The target is a bacterial glycosyltransferase.

Target sequence: MHKKVDVIGAPINLFDWEGVITKISEWAELRQSKVVCICNAHSLVTAKRSLSFARIIRRADLATPDGMPVAWMLGFMTGNRPKRISGPDLMLRYCRHAAASEQSIYLYGGSQATLDSLVVALQRQFPGLIIAGFYSPPFRELTTEEADAVVDAINSSGANVVWVGLGCPKQELWMSENYGRVNAVMIGVGAAFDYHAGTLRRAPVWMQNCGLEWLYRLANEPRRLWKRYLVTNTLFIWYSARQLLSI

Starting binder sequence: MKKKKKLILRAYLEAFEKAVKFVKKFEEDDEEDDDDDDDDDDDDGDGPFTEKTILAYFFQFIFFFLLFFLQ

Folding the sequences together gives this model.
């Protein structure tokens, strides 16, 4: 049983990097249908606002702390100093592992342009990596027939891991809907596709480590993101402070 | 968490409550969409540079500093 710790109502796993990679690899080798959620402040606040989304996080086979605010809360609750396990970093670390262990990946989501660039970038960085397939879904809901065809394509490809780049909350919903149907570990990684494709620039590591990645994003897209970060960060802080006062 | 740190955090939380009340008005507006209805909400004078939004962000920065200090 893998230890999960409550962070503002959501159970988050207490794993180091080796533990996360090993656990995913064990599931992937057996092609088990598993859900991995990468949980940042936005996803946890979303879980406070949606019971169905909260259930998905609660039922996830692995829920990692994405971003320093969640990692800090996990550290306060446990007395440890856990590392953040971000989607972009997990994807690269796991692709390195997959290349070395002859596991294959499937890439689901993103635009076709992003996927084309991503495949080239991943194969260049990890020459032995097996990409079993990739698919950019239309920007509409799929019919039942289309959804079944996607599941069949993924399963027929033999992929051990499916990277889901649909963004929160769509990717978590997709993974929940396909639990037990897709015979692979499904990992929702949001913007990781865009970062690794080179179409989105990531904050410097020092900003990531100081919990300022949101500020970097806000500075680059202020009109689009100011309301989102205003609401998300304020509510995350409020729930977190109340939790800290109760311990 | 020790008594001094709890006192500081409690004082911060009391001051922060105004920011929480301010942002909760946006919860009703943001529930259904992930991208493009934000144009209508901007007309309530709640743009990125209003006194209320600047104050809310100011308290966010104070919290991150406080977290660093509490470590």
């Amino acid at each position: 049983m893998h230890k999960k710790v409550d962070v503002i109502g959501a159970p988050i796993n207490l794993f180091d990097w080796e533990g996360v990679i090993t656990k995913i690899s064990e599931w992937a080798e057996l092609r088990q249908s598993k859900v991995v959620c990468i949980c940042n402040a936005h996803s946890l606040v979303t879980a406070k606002r949606s019971l169905s989304f909260a259930r998905i996080i609660r039922r996830a086979d692995l829920a990692t702390p994405d971003g320093m605010p969640v990692a800090w809360m996990l550290g306060f609750m446990t007395g440890n100093r856990p590392k953040r396990i971000s989607g972009p970093d997990l994807m690269l670390r796991y692709c390195r592992h997959a290349a070395a262990s002859e596991q294959s990946i499937y890439l689901y989501g993103g635009s076709q342009a992003t996927l084309d660039s991503l495949v080239v970038a991943l194969q260049r960085q990890f020459p032995g990596l097996i990409i079993a397939g990739f698919y950019s879904p239309p920007f509409r809901e799929l019919t039942t027939e289309e959804a079944d065809a996607v599941v069949d394509a993924i399963n027929s490809s033999g992929a051990n891991v499916v990277w889901v780049g649909l963004g929160c909350p769509k990717q978590e919903l997709w993974m929940s809907e396909n639990y037990g149907r897709v015979n692979a570990v499904m990992i929702g990684v949001g913007a990781a596709f865009d970062y690794h494709a080179g179409t989105l620039r990531r904050a410097p590591v020092w900003m990531q480590n100081c919990g300022l990645e949101w500020l970097y994003r806000l500075a680059n897209e202020p009109r689009r993101l100011w309301k989102r970060y205003l609401v998300t960060n304020t509510l995350f802080i409020w729930y977190s402070a109340r939790q800290l006062l109760s311990i | 968490m020790k008594k001094k740190k709890k006192l500081i955090l409690r004082a911060y939380l009391e001051a922060f409550e105004k920011a929480v009340k301010f942002v909760k008005k946006f919860e009703e507006d943001d529930e259904e969409d992930d991208d493009d209805d934000d144009d209508d909400d901007d007309d309530d004078g709640d743009g990125p540079f209003t006194e209320k939004t600047i104050l809310a962000y100011f308290f966010q920065f104070i919290f991150f500093f406080l977290l660093f200090f509490l470590q």

All structures and binding effects described here are predicted by computation, and none has been measured.

The first candidate makes the changes T50W/L67M in the binder's second helix. T50 has no steady contact, while L67 rests on target W72 and F76. The result is a large predicted gain, and the candidate becomes the baseline, the design on which further changes are made. W50 meets target W226, and M67 keeps both old partners while reaching target L244. A broad indole and a longer, flexible side chain probably bury more nonpolar surface, though their contributions cannot be separated.

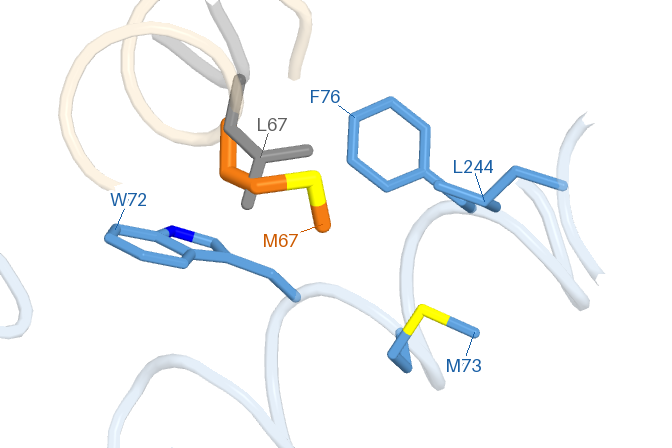
L67M beside target W72, F76 and L244, with the old side chain gray, the new one orange and target residues blue. Dashes in these pictures mark polar contacts in a single prediction; the text counts only contacts that most of the models share.

Next comes V23A/F64Y. In the first helix, V23 touches target L230, V231 and T234; in the second, F64 touches target P69, W72, W214, N233 and I237. The pair is expected to hurt greatly and is dropped. A23 retains only T234, and Y64 loses N233. Thinner packing may contribute, as may the cost of placing a hydroxyl among mostly nonpolar neighbors.

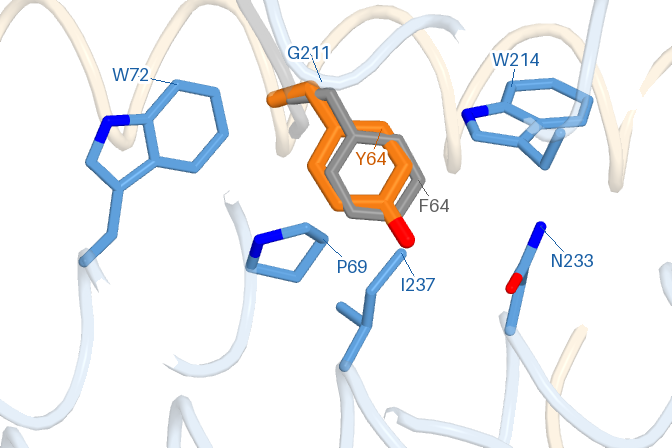
F64Y among target P69, W72, W214, N233 and I237.

K6V/F68I replaces a first-helix lysine that lies against target L245 and hydrogen-bonds to the backbone of target I247, and a second-helix phenylalanine on target W72. This is computed to be strongly unfavorable, so the baseline stands. V6 keeps L245 but loses the hydrogen bond, and I68 has no steady partner. Both replacements may be too short for their sites.

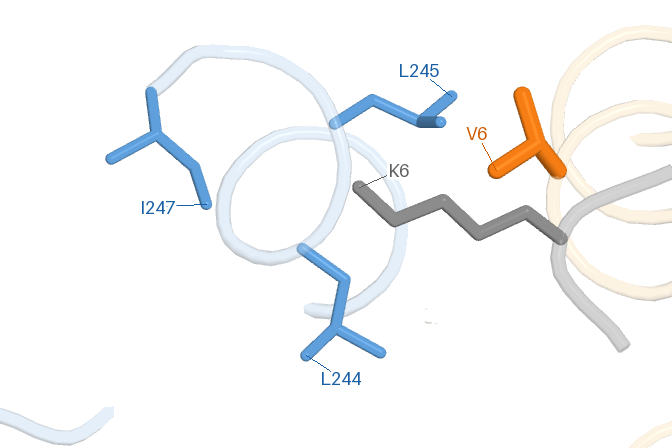
K6V near target L244, L245 and I247.

In F16T/Q60Y/Q71Y, F16 starts against target T234, I237 and W238, and the terminal Q71 against target W72 and F76. Q60 hydrogen-bonds to target N233, T234 and the backbone of Y229 and L230. A large predicted loss rules the candidate out. The binder shifts, T16 only grazes W238, Y60 bonds to target W214 instead, and Y71 lies on target F76 and R81. Losing both nonpolar cover and glutamine's polar network is a plausible cause.

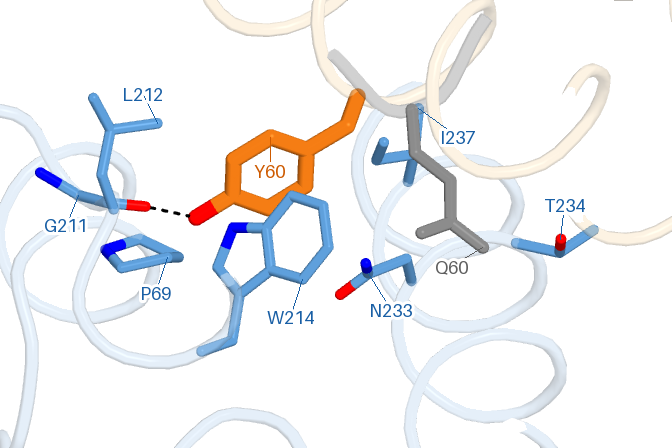
Q60Y with target W214, N233, T234 and I237.

K4E/K24L/F26V alters the first helix. K4 has no steady partner, K24 touches target L235 and W238, and F26 covers target W226, K227, L230 and V231. The predicted effect is neutral, and the changes are not kept. E4 remains free, while L24 and V26 merely brush L235 and L230, respectively. The lost packing appears dispensable, unless something else in the set offsets it.

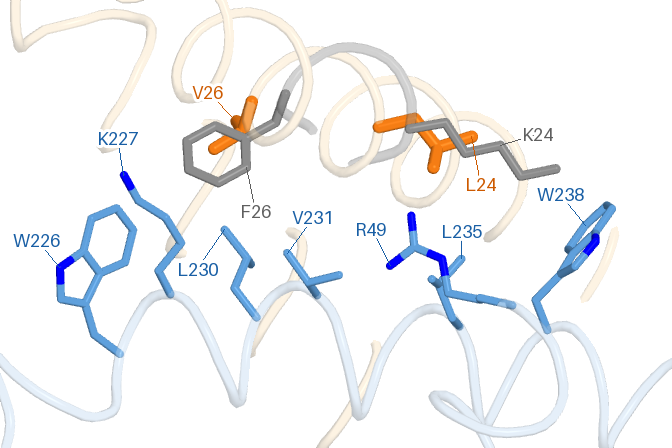
F26V and K24L facing target W226, K227, L230, V231, L235 and W238.

L13W/M67W puts tryptophans in place of L13, on target A241, and M67, on target W72, F76 and L244. The changes are expected to hurt severely and are discarded. The binder can no longer be placed reliably, so its new contacts are unknown. One or both rings may be too bulky to fit.

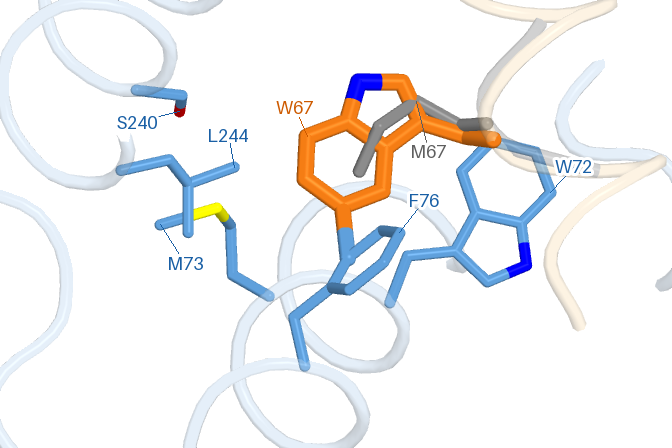
M67W with target W72, M73, F76 and L244.

A56L/M67L enlarges a second-helix alanine that skims target L230 and T234, and returns M67, with the partners just named, to leucine. The predicted loss is large, and M67 stays. L56 settles on L230, but L67 misses L244, and binder Q60 loses its bond to the target Y229 backbone. This fits a benefit from methionine's reach, although L56 may also disturb its neighbors.

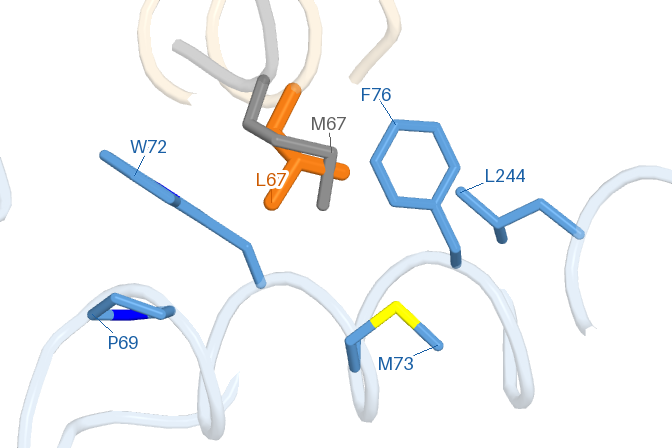
M67L beside target W72, F76 and L244.

F49W/L70D acts at opposite ends of the second helix, where F49 touches target W226 and L70 touches target F76. Computed to be highly unfavorable, it is set aside. Both new residues keep those partners, but binder W50 loses W226. The adjacent tryptophans may compete for space, and aspartate probably pays to shed water beside a nonpolar ring.

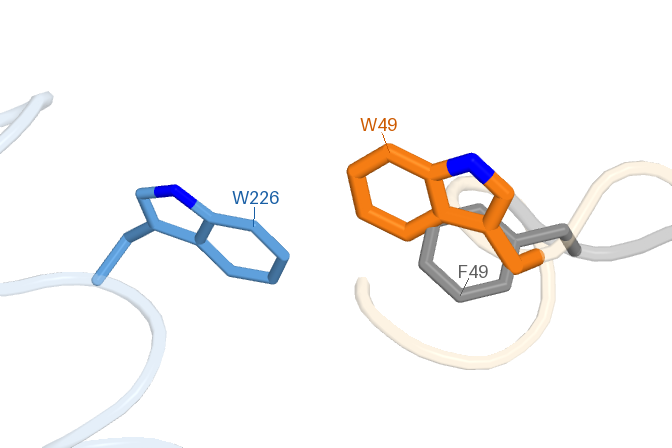
F49W next to target W226.

The next candidate is F16L/V23A/E27D. F16 lies on target T234, I237 and W238, V23 lies on target L230, V231 and T234, and E27 forms a salt bridge with target R49. Together the changes bring a large predicted loss and are rejected. D27 preserves the bridge, but L16 loses T234, A23 keeps only T234, and binder Q60 loses its bond to the L230 backbone. Shortening three side chains along one helix face may loosen the fit cumulatively.

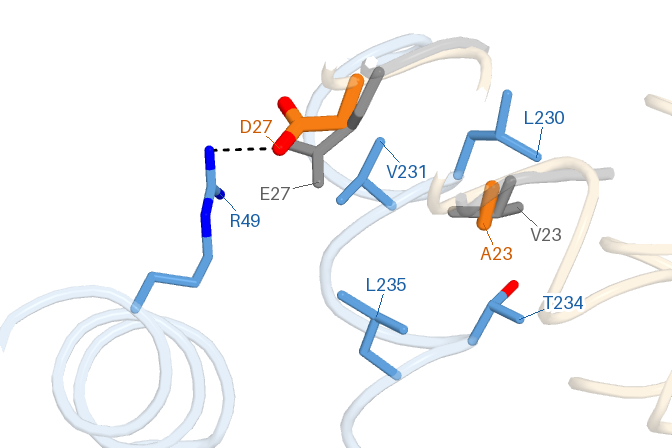
V23A and E27D near target R49, L230, V231 and T234.

A19S/D40L changes a first-helix alanine that grazes target T234 and a loop aspartate with no steady contact. The pair is expected to help and joins the baseline. S19 still only grazes T234, and L40 finds no partner, so the contacts do not explain the gain.

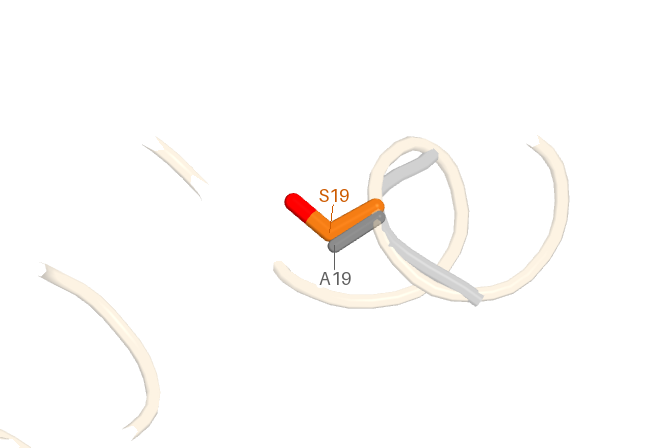
A19S, with no target residue close enough to be drawn.

In D42E/Y57F/F64S, D42 is a loop residue without steady contacts. Y57 touches target W214, L218, Y229 and L230 and bonds to the backbone of target W226 and L230, while F64 occupies the patch around target W72 and W214. The set is computed to be favorable and is carried forward. E42 stays free. F57 gives up the hydrogen bonds but adds packing against W226, and S64 keeps W72 while bonding to the backbone of target C210. Binder F61 also reaches target L215. A plain ring may suit the nonpolar site at 57, and a small serine may let the helix settle, but neither change is tested alone.

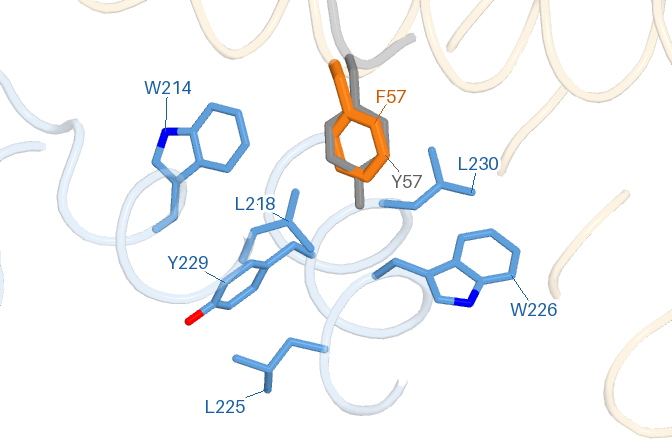
Y57F among target W214, L218, W226, Y229 and L230.

R10H/F57Y replaces an arginine lying on target L245 and restores the hydroxyl to the ring among target W214, L218, W226, Y229 and L230. A large loss is predicted, leaving the baseline intact. H10 keeps L245. Y57 bonds to the W226 backbone but stops packing against W226 and Y229, and binder W50 also loses W226. This again suggests that packing outweighs a hydrogen bond at 57, though R10H may share the blame.

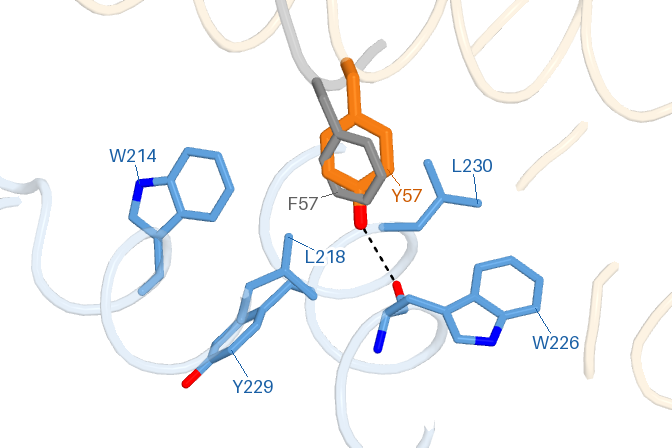
F57Y with target W214, L218, W226, Y229 and L230.

F16L/E31A/F68M removes the rings of F16, on target T234, I237 and W238, and F68, on target W72 and C210; E31 has no steady contact. Predicted binding is essentially unchanged, and the baseline is retained. L16 holds I237 and W238, M68 holds both old partners, and A31 stays free. Sizable nonpolar side chains apparently can stand in for these rings.

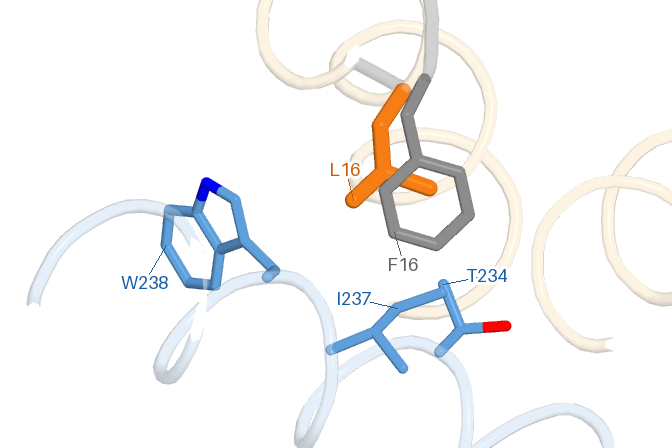
F16L against target T234, I237 and W238.

V23A/F26V trims neighbors that share target L230 and V231, with V23 also on target T234 and F26 on target W226 and K227. It is expected neither to help nor to hurt appreciably, and is not adopted. A23 keeps only T234, and V26 loses W226. New contacts from binder V20, E27 and D30 to target T234, V231 and K227, respectively, may compensate.

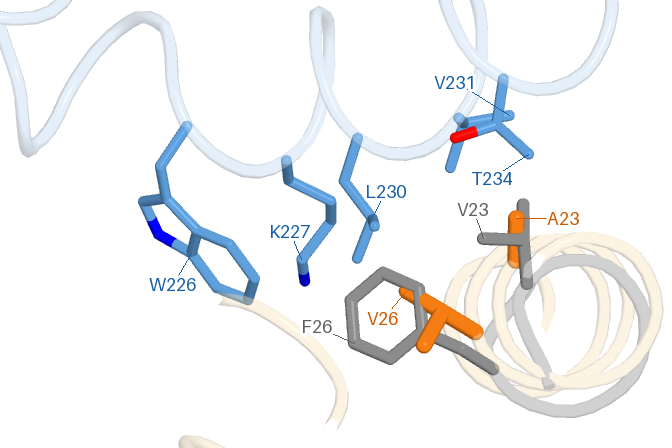
F26V and V23A facing target W226, K227, L230, V231 and T234.

F26R/F63I exchanges the ring on target W226, K227, L230 and V231, along with a second-helix ring on target I237. The pair is computed to be very unfavorable and is dropped. I63 still touches I237, but R26 loses the packing and brings its positive charge close to K227. Since valine is tolerated at 26, repulsion seems a likelier cause than loss of that ring, though F63I may contribute.

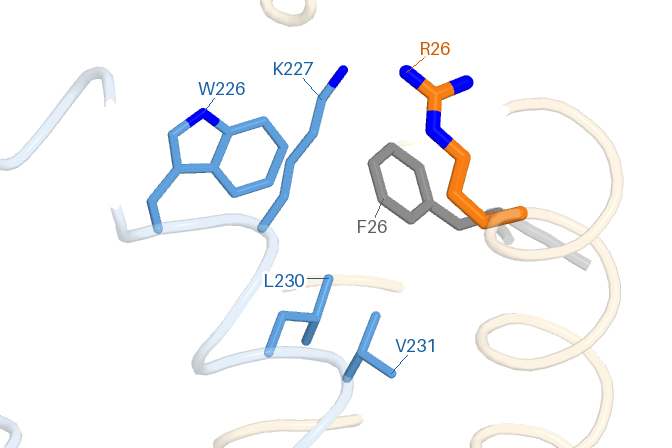
F26R near target W226, K227, L230 and V231.

The best design overall carries A19S/D40L/D42E/T50W/Y57F/F64S/L67M. It shows a large predicted gain over the start, and its interface is modeled with confidence.

Final binder sequence: MKKKKKLILRAYLEAFEKSVKFVKKFEEDDEEDDDDDDDLDEDDGDGPFWEKTILAFFFQFIFSFLMFFLQ

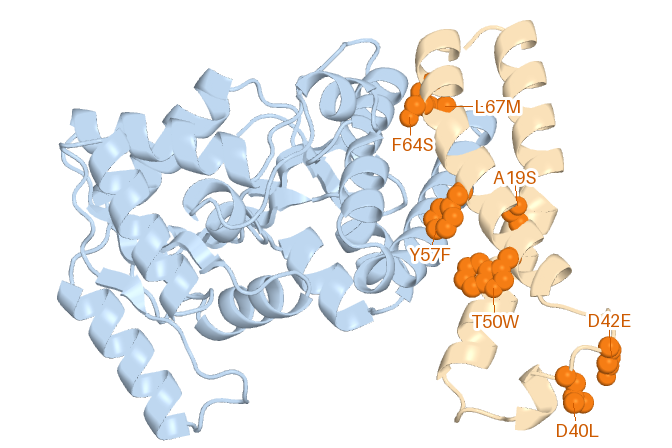
The whole final complex, with the target pale blue, the binder pale orange and side chains that differ from the start as orange spheres.

The predictions favor two helices presenting a mostly nonpolar face to this target. On the binder's second helix, they favor aromatic rings at 49 and 50 for target W226, phenylalanine at 57 near target W214 and Y229, and methionine at 67 to span target W72, F76 and L244. Position 68 appears to accept phenylalanine or methionine. The preferred polar residues have specific partners: binder Q60 bonds to target N233, T234 and nearby backbone, binder S64 to the target C210 backbone, and binder K6 to the target I247 backbone.

On the first helix, the predictions favor phenylalanine or leucine at 16 against target I237 and W238, while 23 and 26 can be smaller in some combinations. Because every candidate combines changes, these assignments remain inferences. With that caution, the predictions argue against a positive charge beside target K227, a carboxylate against target F76, tryptophans together at binder 13 and 67, tyrosine in place of binder Q60, and shortening binder 16, 23 and 27 at once.